# Case study: an antibody Fv against a 2-hydroxyacid dehydrogenase catalytic domain

The surface that this binder covers is mixed in character. Several positively charged side chains lie near a tryptophan and a proline, two acidic residues sit on helices, and a stretch of strand offers its backbone for hydrogen bonding. The target is the catalytic domain of a D-isomer specific 2-hydroxyacid dehydrogenase from Thiohalomonas denitrificans. Every structure and every outcome below is computed, not measured in a laboratory.

Target sequence: MAMNVMVVDAGYLAGEADFPALEADRFGWSQYGETPVAEVPERCWRSHIVVTAATPLDAATLDALPKLKMVAVAGGECAHIDIEAAQSRGVAVCHVPETHPHKPADAERICHETVANINAFLRGEERNRVC

Starting binder, heavy chain (HC) and light chain (LC): VH: QVQLVQSGSEVKKPGASVKVSCKASGYSSTDAVFSWVRQAPGQGLEWMGWIIPESGYAKYGNNLQGRVTVTTDTSTATAYMEVRSLTSDDTAVYYCARWNVYDFDLILAVWGQGTLVTVSS VL: DVVMTQSPLSLPVTLGQPASISCRSSQSLVQFFGNAYLNWFQQRPGQSPRRLIYKASNRDSGVPDRFSGSGSGTTFTLKISRVEAEDVGIYYCMQSLILPLTFGQGTKVEIK

Computed backbone of the complex, before any changes:
């Protein structure tokens, strides 16, 4: 199954690390350094997976993303995600426990674990789920 | 095969509102995205907006100044587009187009027949 | 908004000869798998628009193979290898990457 992955705020990560390649060869990967909240619907309406370090996804934003299957939080904190709204819409949410995107030492682990969470999701496995 | 049948032509005075309907035949509308596009006489195509029926989310073109509302009635598989505070610049053929939310490749692949709205004093 | 610019705006053609229409976007339309989210539409006189090409180069079902699309990034071309009388009408490009969806100005194709 071909999946579109969008990183909305890659510039929020403080360290010198890149997201590793996904295992599946049927992915599309795109990034923005930052995305104003109002532009999330404009940029992500085709996206199945959204990666966010700090950009909010509230219920209204989730309603604008008809293809969304998963939110991958690039860090440990999920306060910027309306978890209840995601759950009620069948949207999986994963995170990277005990990390912070502004902490440079965490950057490599955040990128590696975010991709691992996405790979698990695509295999139908649960990994680091919040919901 | 999905077919889109729109309501008939209308003549309106400046300051009035118009509401155009678009009925999809043969399918549930819960997986559909209905888009609206208008075309002034002798002019190009302008995307007006769309609605995602399952969530009710609507997005509009940035130049419409909050005058447009799109809605859907899933029980009748019908989408509606309303333009308020009409001026002569709103004289156009209004098209609906429908897209299945599960197939990106079908964006604007199916169109209604168009509805002429004439605004004159 | 992504601005779409077509050229030429008027294209008189001779039957049986090739025709070419250009479309330029104000930002790249390439994302995900390297797809370019550029569409081409034909509007025959008095008719609704009909989609011909999606994702820059894919013909819709029932579209004759004399129509082809090419390009990537910000620059795209629709070609008709041999123009037929039924090809008269207005051709539009449209980007479908960033909302709002935006069209080019149109290119009127007519037989000279």
């Amino acid at each position: 199954m071909a999946m579109n992955v969008m990183v909305v705020d890659a510039g929020y990560l403080a360290g010198e690390a890149d997201f590793p390649a996904l295992e599946a060869d049927r992915f599309g990967w795109s990034q923005y350094g930052e995305t104003p909240v109002a532009e999330v619907p404009e940029r992500c309406w085709r996206s199945h997976i959204v990666v966010t370090a700090a950009t909010p996804l509230d219920a209204a934003t989730l309603d604008a993303l008809p293809k969304l299957k998963m939110v991958a939080v690039a860090g440990g904190e999920c306060a910027h995600i309306d978890i209840e709204a995601a759950q009620s819409r069948g949207v999986a949410v994963c995170h990277v426990p005990e990390t912070h995107p502004h902490k440079p030492a965490d950057a490599e682990r955040i990128c590696h674990e975010t991709v691992a969470n996405i790979n698990a999701f695509l295999r139908g496995e649960e990994r680091n789920r919040v919901c | 095969q999905v077919q889109l049948v729109q309501s008939g032509s209308e003549v309106k005075k400046p300051g009035a509102s118009v509401k155009v309907s678009c009925k999809a035949s043969g399918y549930s509308s819960t997986d559909a995205v209905f888009s609206w596009v208008r075309q002034a006489p002798g002019q190009g195509l302008e995307w007006m907006g769309w609605i995602i029926p399952e969530s009710g989310y609507a997005k509009y073109g940035n130049n419409l100044q909050g005058r447009v509302t799109v809605t859907t009635d899933t029980s009748t598989a019908t989408a509606y587009m309303e333009v308020r505070s009409l001026t002569s610049d709103d004289t156009a053929v209004y098209y609906c187009a429908r897209w299945n939310v599960y197939d990106f490749d079908l964006i604007l692949a199916v169109w209604g027949q168009g509805t002429l709205v004439t605004v004159s004093s | 908004d992504v601005v779409m610019t077509q050229s030429p705006l008027s294209l008189p053609v001779t039957l049986g000869q090739p025709a070419s229409i250009s479309c330029r976007s104000s930002q790249s339309l390439v994302q995900f798998f390297g797809n370019a989210y550029l569409n081409w539409f034909q509007q025959r006189p008095g008719q609704s628009p009909r989609r011909l090409i999606y994702k820059a180069s894919n013909r819709d079902s029932g579209v004759p193979d004399r129509f082809s699309g090419s390009g990537s990034g910000t620059t795209f071309t629709l070609k008709i290898s041999r123009v037929e009388a039924e090809d008269v009408g207005i051709y539009y490009c449209m980007q479908s990457l960033i909302l709002p969806l935006t069209f080019g100005q149109g290119t009127k194709v007519e037989i000279k």

Numbering runs sequentially along each chain. Binder residues always carry HC or LC; residues without a prefix belong to the target.

In the starting model, HC W50, W99 and I107 pack against W45, while HC I52 and V101 pack against P66. HC K59 forms a salt bridge with E42. On the light chain, the backbone of F32 hydrogen-bonds with W29 and S30, and its ring packs along the strands. LC L97 and L99 add backbone hydrogen bonds to W45 and E42. Each step below is compared with the parent, the best design so far.

Step 1. The mutations are HC S55->Y / LC Q31->H. In the parent, HC S55, in CDR-H2, packs on D63 and hydrogen-bonds to its backbone. LC Q31, in CDR-L1, packs on S30 and hydrogen-bonds to Y32. The binder with both mutations should, by prediction, bind the target far less avidly than the parent, which stays as it was. Neither new side chain can be placed reliably, so the contacts do not explain the drop. The much greater bulk of tyrosine at HC 55 may be one cause.

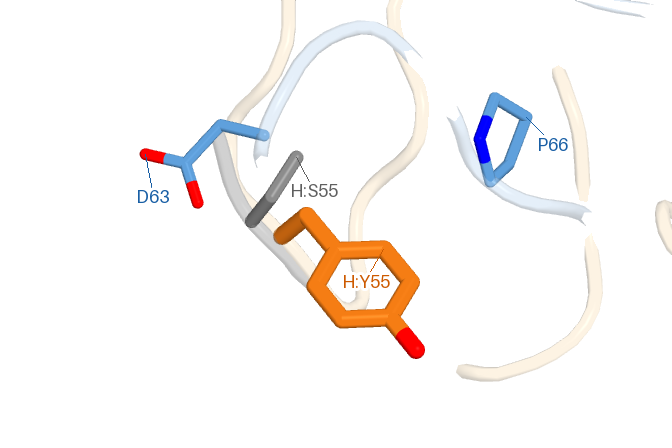
HC S55->Y laid onto the earlier design's pose near D63 and P66, with the old side chain in gray, the new one in orange and the target's residues in blue. Here and below, any dashes link polar atoms that lie close in one sampled model; the description keeps to bonds found in a majority of the models.

Step 2. The mutations are LC F33->D / LC I98->L. LC F33, in CDR-L1, packs across A2, M3, R26, F27 and G28; LC I98, in CDR-L3, packs on R43. Per the model, the pair probably lowers affinity for the target by a large margin, and the parent is kept. The model gives no dependable position for either new side chain. The contacts therefore leave the result unexplained, and the two mutations cannot be told apart.

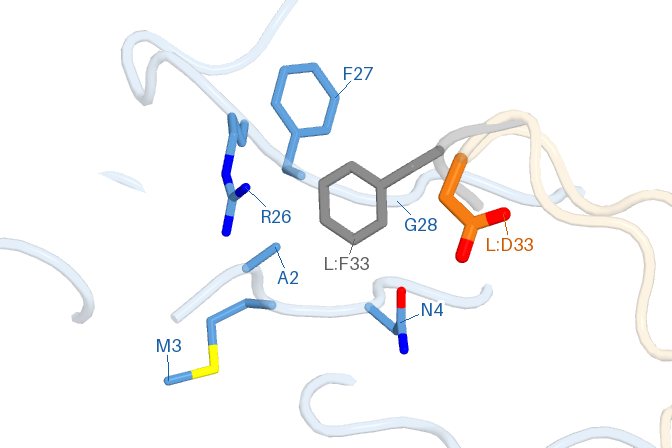
LC F33->D beside the target's A2, M3, R26, F27 and G28.

Step 3. The mutations are HC F104->W / LC F33->Y. HC F104, in CDR-H3, packs on R46 and K67, and LC F33 has the same neighbors as in step 2. The pair is likely a serious setback in predicted binding, so neither mutation is carried forward. Both replacements keep an aromatic ring, yet neither settles into a trustworthy pose. No reason can be read from the contacts.

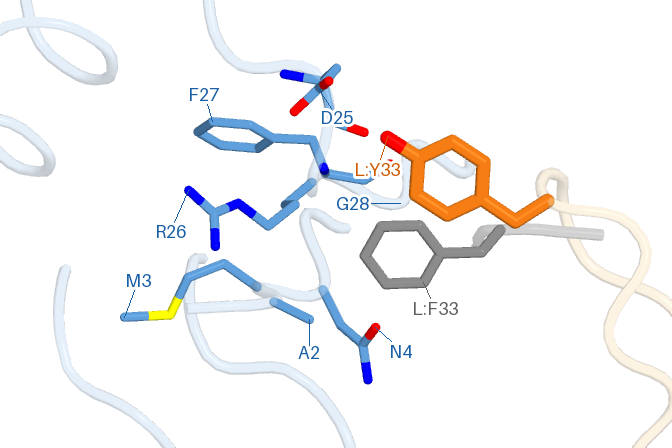
LC F33->Y laid onto the earlier design's pose, near the target's R26, F27 and G28.

Step 4. The mutations are HC S55->T / HC F104->E. As before, HC S55 packs on D63 and bonds to its backbone, and HC F104 packs on R46 and K67. For the binder carrying both, the association with the target is predicted to be favored over the parent, and this design becomes the new parent. HC T55 keeps both of the serine's contacts. HC E104 packs on R46 and forms salt bridges with R46 and K67, while LC F32 now also packs on R46. A negative charge between two positive ones is a plausible source of the gain, though the mutations were not separated.

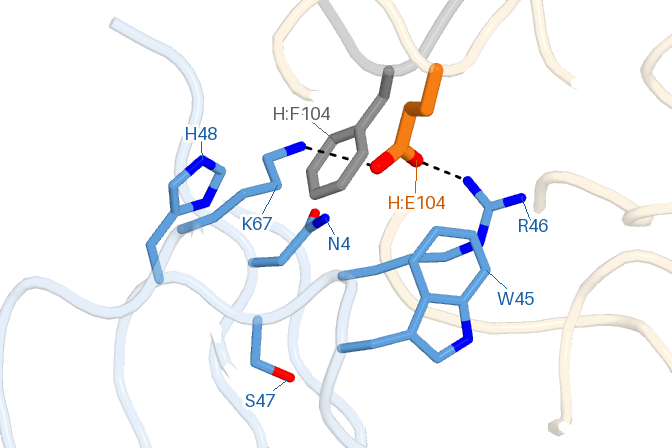
HC F104->E facing the target's R46 and K67.

Step 5. The mutations are HC I107->P / LC Y37->D. HC I107, in CDR-H3, packs on W45; LC Y37, in CDR-L1, packs on R46. The double mutant is predicted to bind the target much less tightly than the parent, which is retained. LC D37 does gain a salt bridge with R46, but HC P107 has no steady contact with the target. HC E104 loses its packing on R46 and its salt bridges with R46 and K67, and the positive LC K55 comes close to R46. The new salt bridge probably does not repay these losses, whichever mutation causes them.

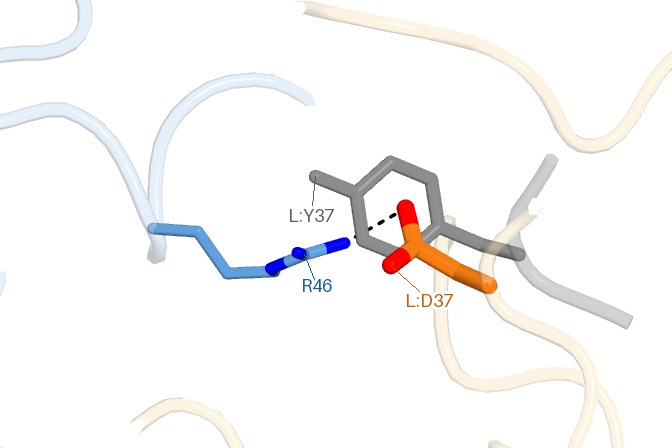
LC Y37->D next to the target's R46.

Step 6. The mutations are HC I52->M / LC Y37->R. HC I52, in CDR-H2, packs on P66, and LC Y37 packs on R46. The binder with these mutations should bind the target far less avidly than the parent, according to the prediction, and the parent stands. HC M52 still packs on P66. LC R37 puts a positive charge close to the positive R46, which likely repels it. LC Q31 gains a hydrogen bond to R46, and LC F32 gains packing on W29. Against that, HC I107 loses W45, LC F33 loses M3, and the LC S96 backbone loses its hydrogen bond to R46.

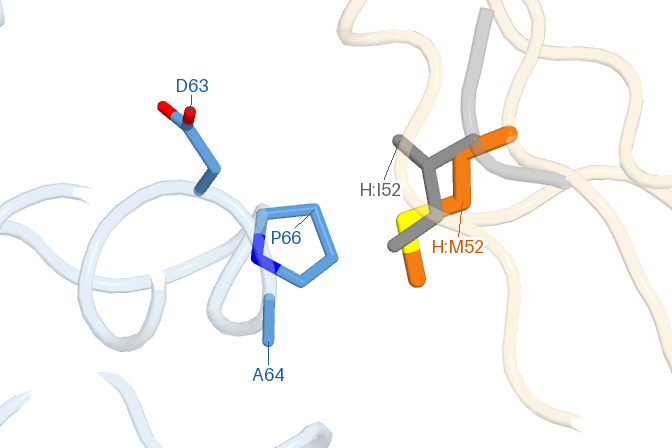
HC I52->M against the target's D63, A64 and P66.

Step 7. The single mutation is LC Q31->L. LC Q31 packs on S30 and hydrogen-bonds to Y32. Per the model, this change alone probably lowers affinity for the target greatly, and the parent does not change. LC L31 still packs on S30, but the hydrogen bond to Y32 is gone. Leucine is similar in size but has no polar group in its side chain, so the missing bond is the likely reason.

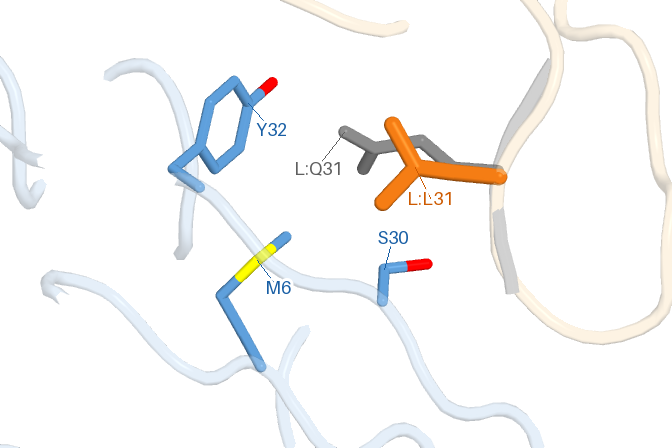
LC Q31->L near the target's S30 and Y32.

Step 8. The mutations are HC Y102->I / HC E104->Q, both in CDR-H3. HC Y102 makes only marginal contact with P66, whereas HC E104 packs on R46 and forms salt bridges with R46 and K67. The pair is likely a major setback in predicted binding, and it is dropped. HC I102 makes only slight contact with M1 and K67. HC Q104 still packs on R46 and K67, but it is neutral and forms no salt bridge. That loss of charge may well matter, although HC Y102->I could contribute.

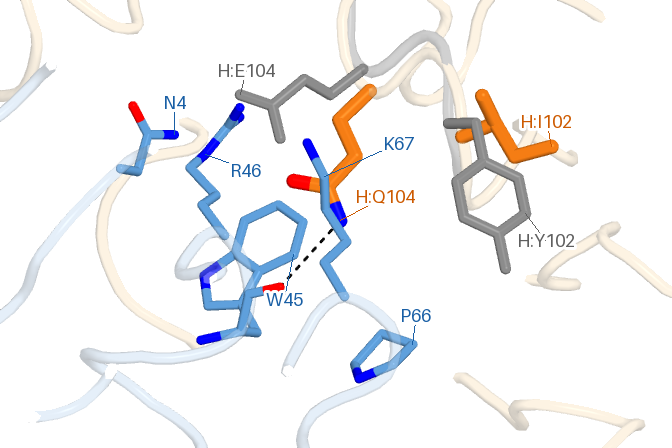
HC E104->Q and HC Y102->I near the target's R46, P66 and K67.

Step 9. The single mutation is LC F33->E. The parent still has phenylalanine here, packed on A2, M3, R26, F27 and G28. For the binder carrying LC E33, the association with the target is predicted to be favored over the parent, and the mutation is carried forward. LC E33 gives up much of that packing but keeps F27 and gains a salt bridge with R26. The pairing of opposite charges is a reasonable explanation. The shorter acid in step 2 failed alongside another mutation and without a reliable pose, so it does not settle whether length matters.

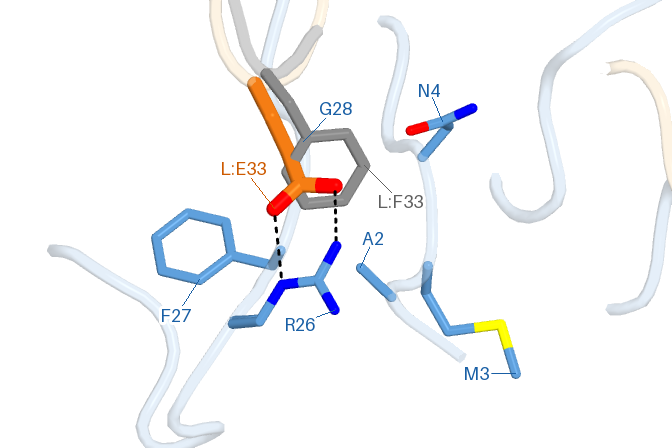
LC F33->E beside the target's R26 and F27.

Step 10. The mutations are HC V33->I / LC S96->D. HC V33, in CDR-H1, has no steady contact with the target. LC S96, in CDR-L3, hydrogen-bonds to R46 through both its backbone and its side chain. The double mutant is predicted to bind the target more tightly than the parent, and both mutations are kept. HC I33 still has no steady contact. LC D96 keeps the backbone hydrogen bond and adds a salt bridge with R46. The added negative charge probably helps, but any contribution from HC I33 is hidden.

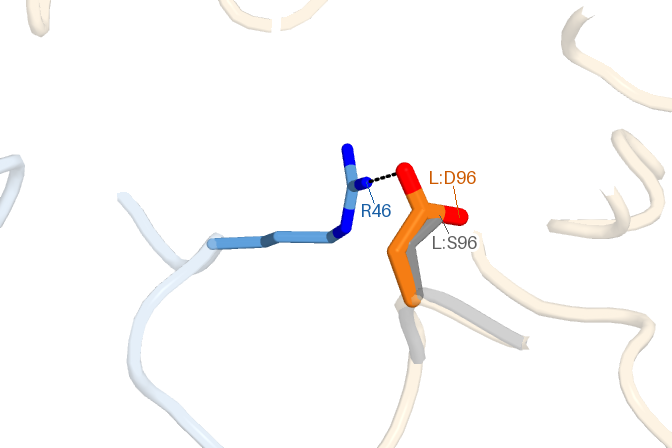
LC S96->D at the target's R46.

Step 11. The single mutation is LC I98->A. LC I98 packs on R43. The binder with LC A98 should, by prediction, bind the target far less avidly than the parent, which is unchanged. The packing on R43 disappears, leaving only faint contact with E42 and W45. The neighboring LC L99 loses its backbone hydrogen bond with E42, while HC W99 gains packing on K67. Alanine is probably too small to fill the isoleucine's place.

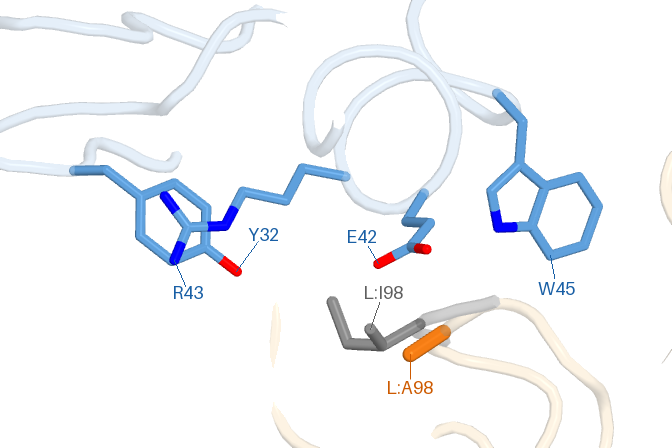
LC I98->A near the target's E42, R43 and W45.

Step 12. The mutations are HC W50->L / LC F32->W. HC W50, in CDR-H2, packs on W45. LC F32 packs on N4, M6, G28, S30 and R46, and its backbone hydrogen-bonds with W29 and S30. Per the model, the pair probably lowers affinity for the target, and the parent is kept. LC W32 holds both backbone bonds and most of the packing, adds W29, and hydrogen-bonds through its side chain to the backbone of V5. HC L50 has no steady contact, and HC W99 also loses W45, although LC L101 now packs there. The loss of aromatic packing on W45 is a likely cause, but not an isolated one.

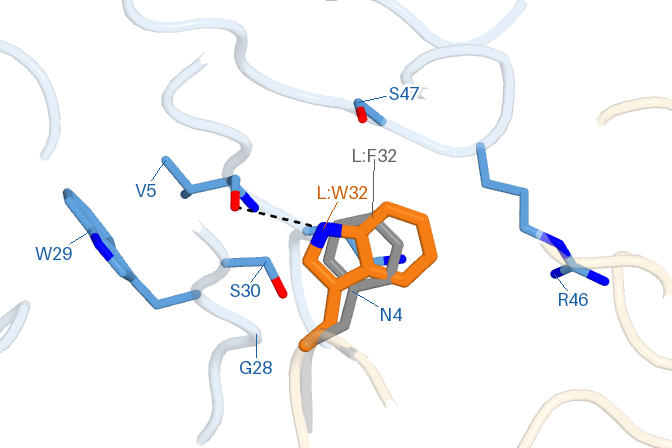
LC F32->W along the target's N4, V5, G28 and W29.

Step 13. The mutations are LC F32->L / LC Y37->F, both in CDR-L1. LC F32 has the contacts given in step 12, and LC Y37 packs on R46. The pair is likely a large setback in predicted binding, so the parent remains. LC F37 still packs on R46. LC L32 packs only on W29 and makes neither backbone hydrogen bond, and LC Q31 loses both S30 and Y32. The smaller, non-aromatic side chain at LC 32 is the likelier culprit, though the pair was tested together.

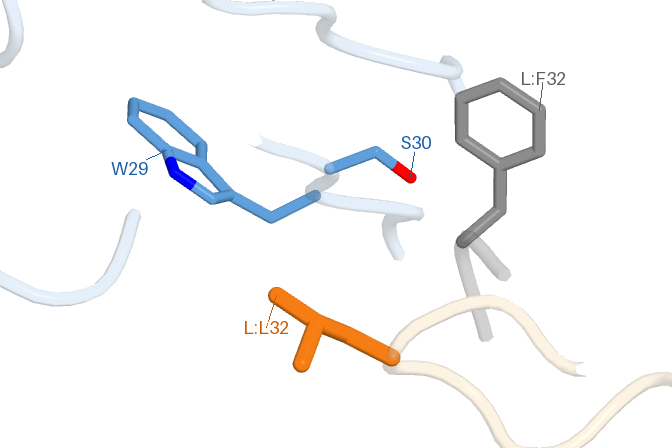
LC F32->L near the target's W29 and S30, with the old binder laid onto the new pose.

Step 14. The mutations are HC W50->V / LC Q31->Y. HC W50 packs on W45; LC Q31 packs on S30 and hydrogen-bonds to Y32. For the binder carrying both, the association with the target is predicted to be strongly disfavored relative to the parent, which is retained. LC Y31 packs widely, from N4 to M6 and from G28 to S30, and hydrogen-bonds to S47 and the backbone of V5. HC Y102 and E104 also gain contacts around P66, K67 and R46. But HC V50 touches nothing steadily, the bond to Y32 is gone, and HC I52, HC Y57 and LC F32 each lose a contact. The smaller side chain's failure to reach W45 may outweigh the gains.

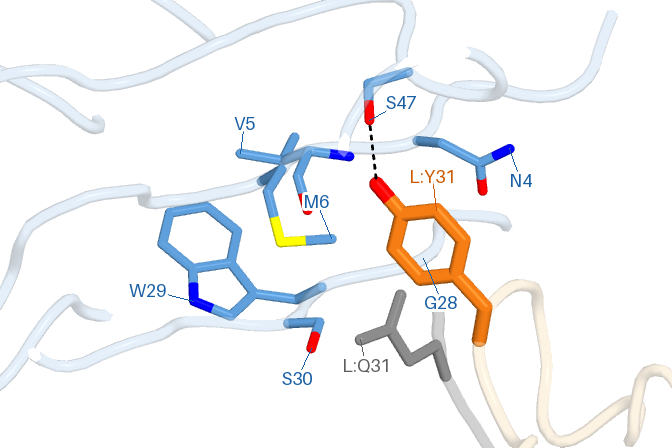
LC Q31->Y across the target's N4, V5, M6, W29 and S47.

Step 15. The mutations are HC T55->K / LC D96->E. HC T55 packs on D63 and hydrogen-bonds to its backbone; LC D96 has a backbone hydrogen bond and a salt bridge with R46. The double mutant is predicted to bind the target less tightly than the parent, and neither mutation is kept. HC K55 still packs on D63 but loses the hydrogen bond. LC E96 retains both contacts with R46, and HC W99 gains packing on K67. The lost hydrogen bond is a plausible reason, but the pairing leaves doubt.

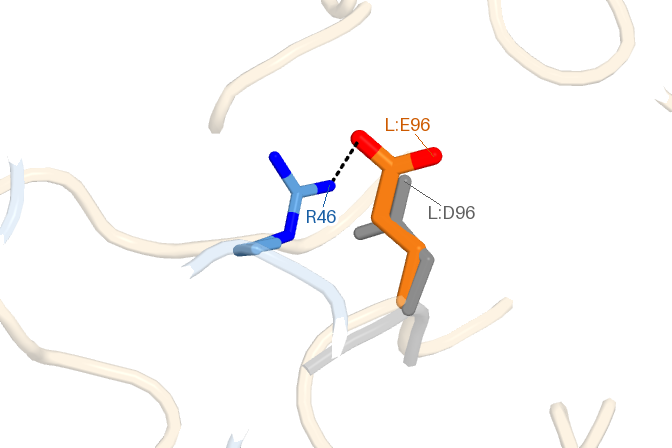
LC D96->E at the target's R46.

The best design is therefore the parent left by step 10. It differs from the start by HC V33->I, S55->T and F104->E, and by LC F33->E and S96->D. Its predicted binding is far better than that of the starting design.

Final binder: VH: QVQLVQSGSEVKKPGASVKVSCKASGYSSTDAIFSWVRQAPGQGLEWMGWIIPETGYAKYGNNLQGRVTVTTDTSTATAYMEVRSLTSDDTAVYYCARWNVYDEDLILAVWGQGTLVTVSS VL: DVVMTQSPLSLPVTLGQPASISCRSSQSLVQFEGNAYLNWFQQRPGQSPRRLIYKASNRDSGVPDRFSGSGSGTTFTLKISRVEAEDVGIYYCMQDLILPLTFGQGTKVEIK

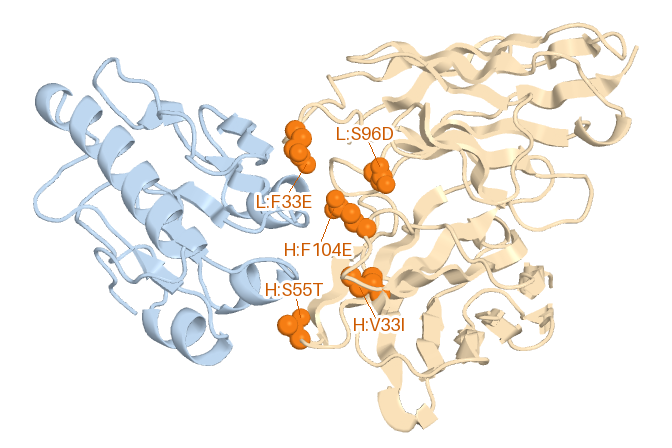
The whole final complex, with the target in pale blue, the binder in pale orange and the side chains that differ from the start as orange spheres.

What does this target want from a binder? The predictions favor acidic side chains facing its basic residues. LC E33 opposite R26 is the clearest case, because it was tested alone. HC E104, opposite R46 and K67, and LC D96, opposite R46, fit the same idea but arrived with other mutations. Charge is not enough by itself: LC D37 also pairs with R46, in a design predicted to be much weaker. A positive side chain near R46, such as LC R37, is best avoided.

The predictions also favor keeping W45 well covered. Tryptophan suits HC 50, where both smaller replacements lose the contact, and isoleucine suits HC 107, where proline does. All three came in losing pairs. HC 55 appears to want a small hydroxyl side chain that can bond to the backbone of D63; tyrosine and lysine there both belong to weaker pairs.

On the light chain, glutamine at 31 and isoleucine at 98 have the firmest support, since LC Q31->L and LC I98->A each fail alone. LC 31 needs a polar side chain that reaches Y32, and LC 98 a bulky nonpolar one that packs on R43. Phenylalanine remains the favored choice at LC 32, beside the strands, though its replacements were tested only in pairs. Finally, extra contacts are no guarantee: LC Y31 gathers many, yet its design is still predicted to be far weaker.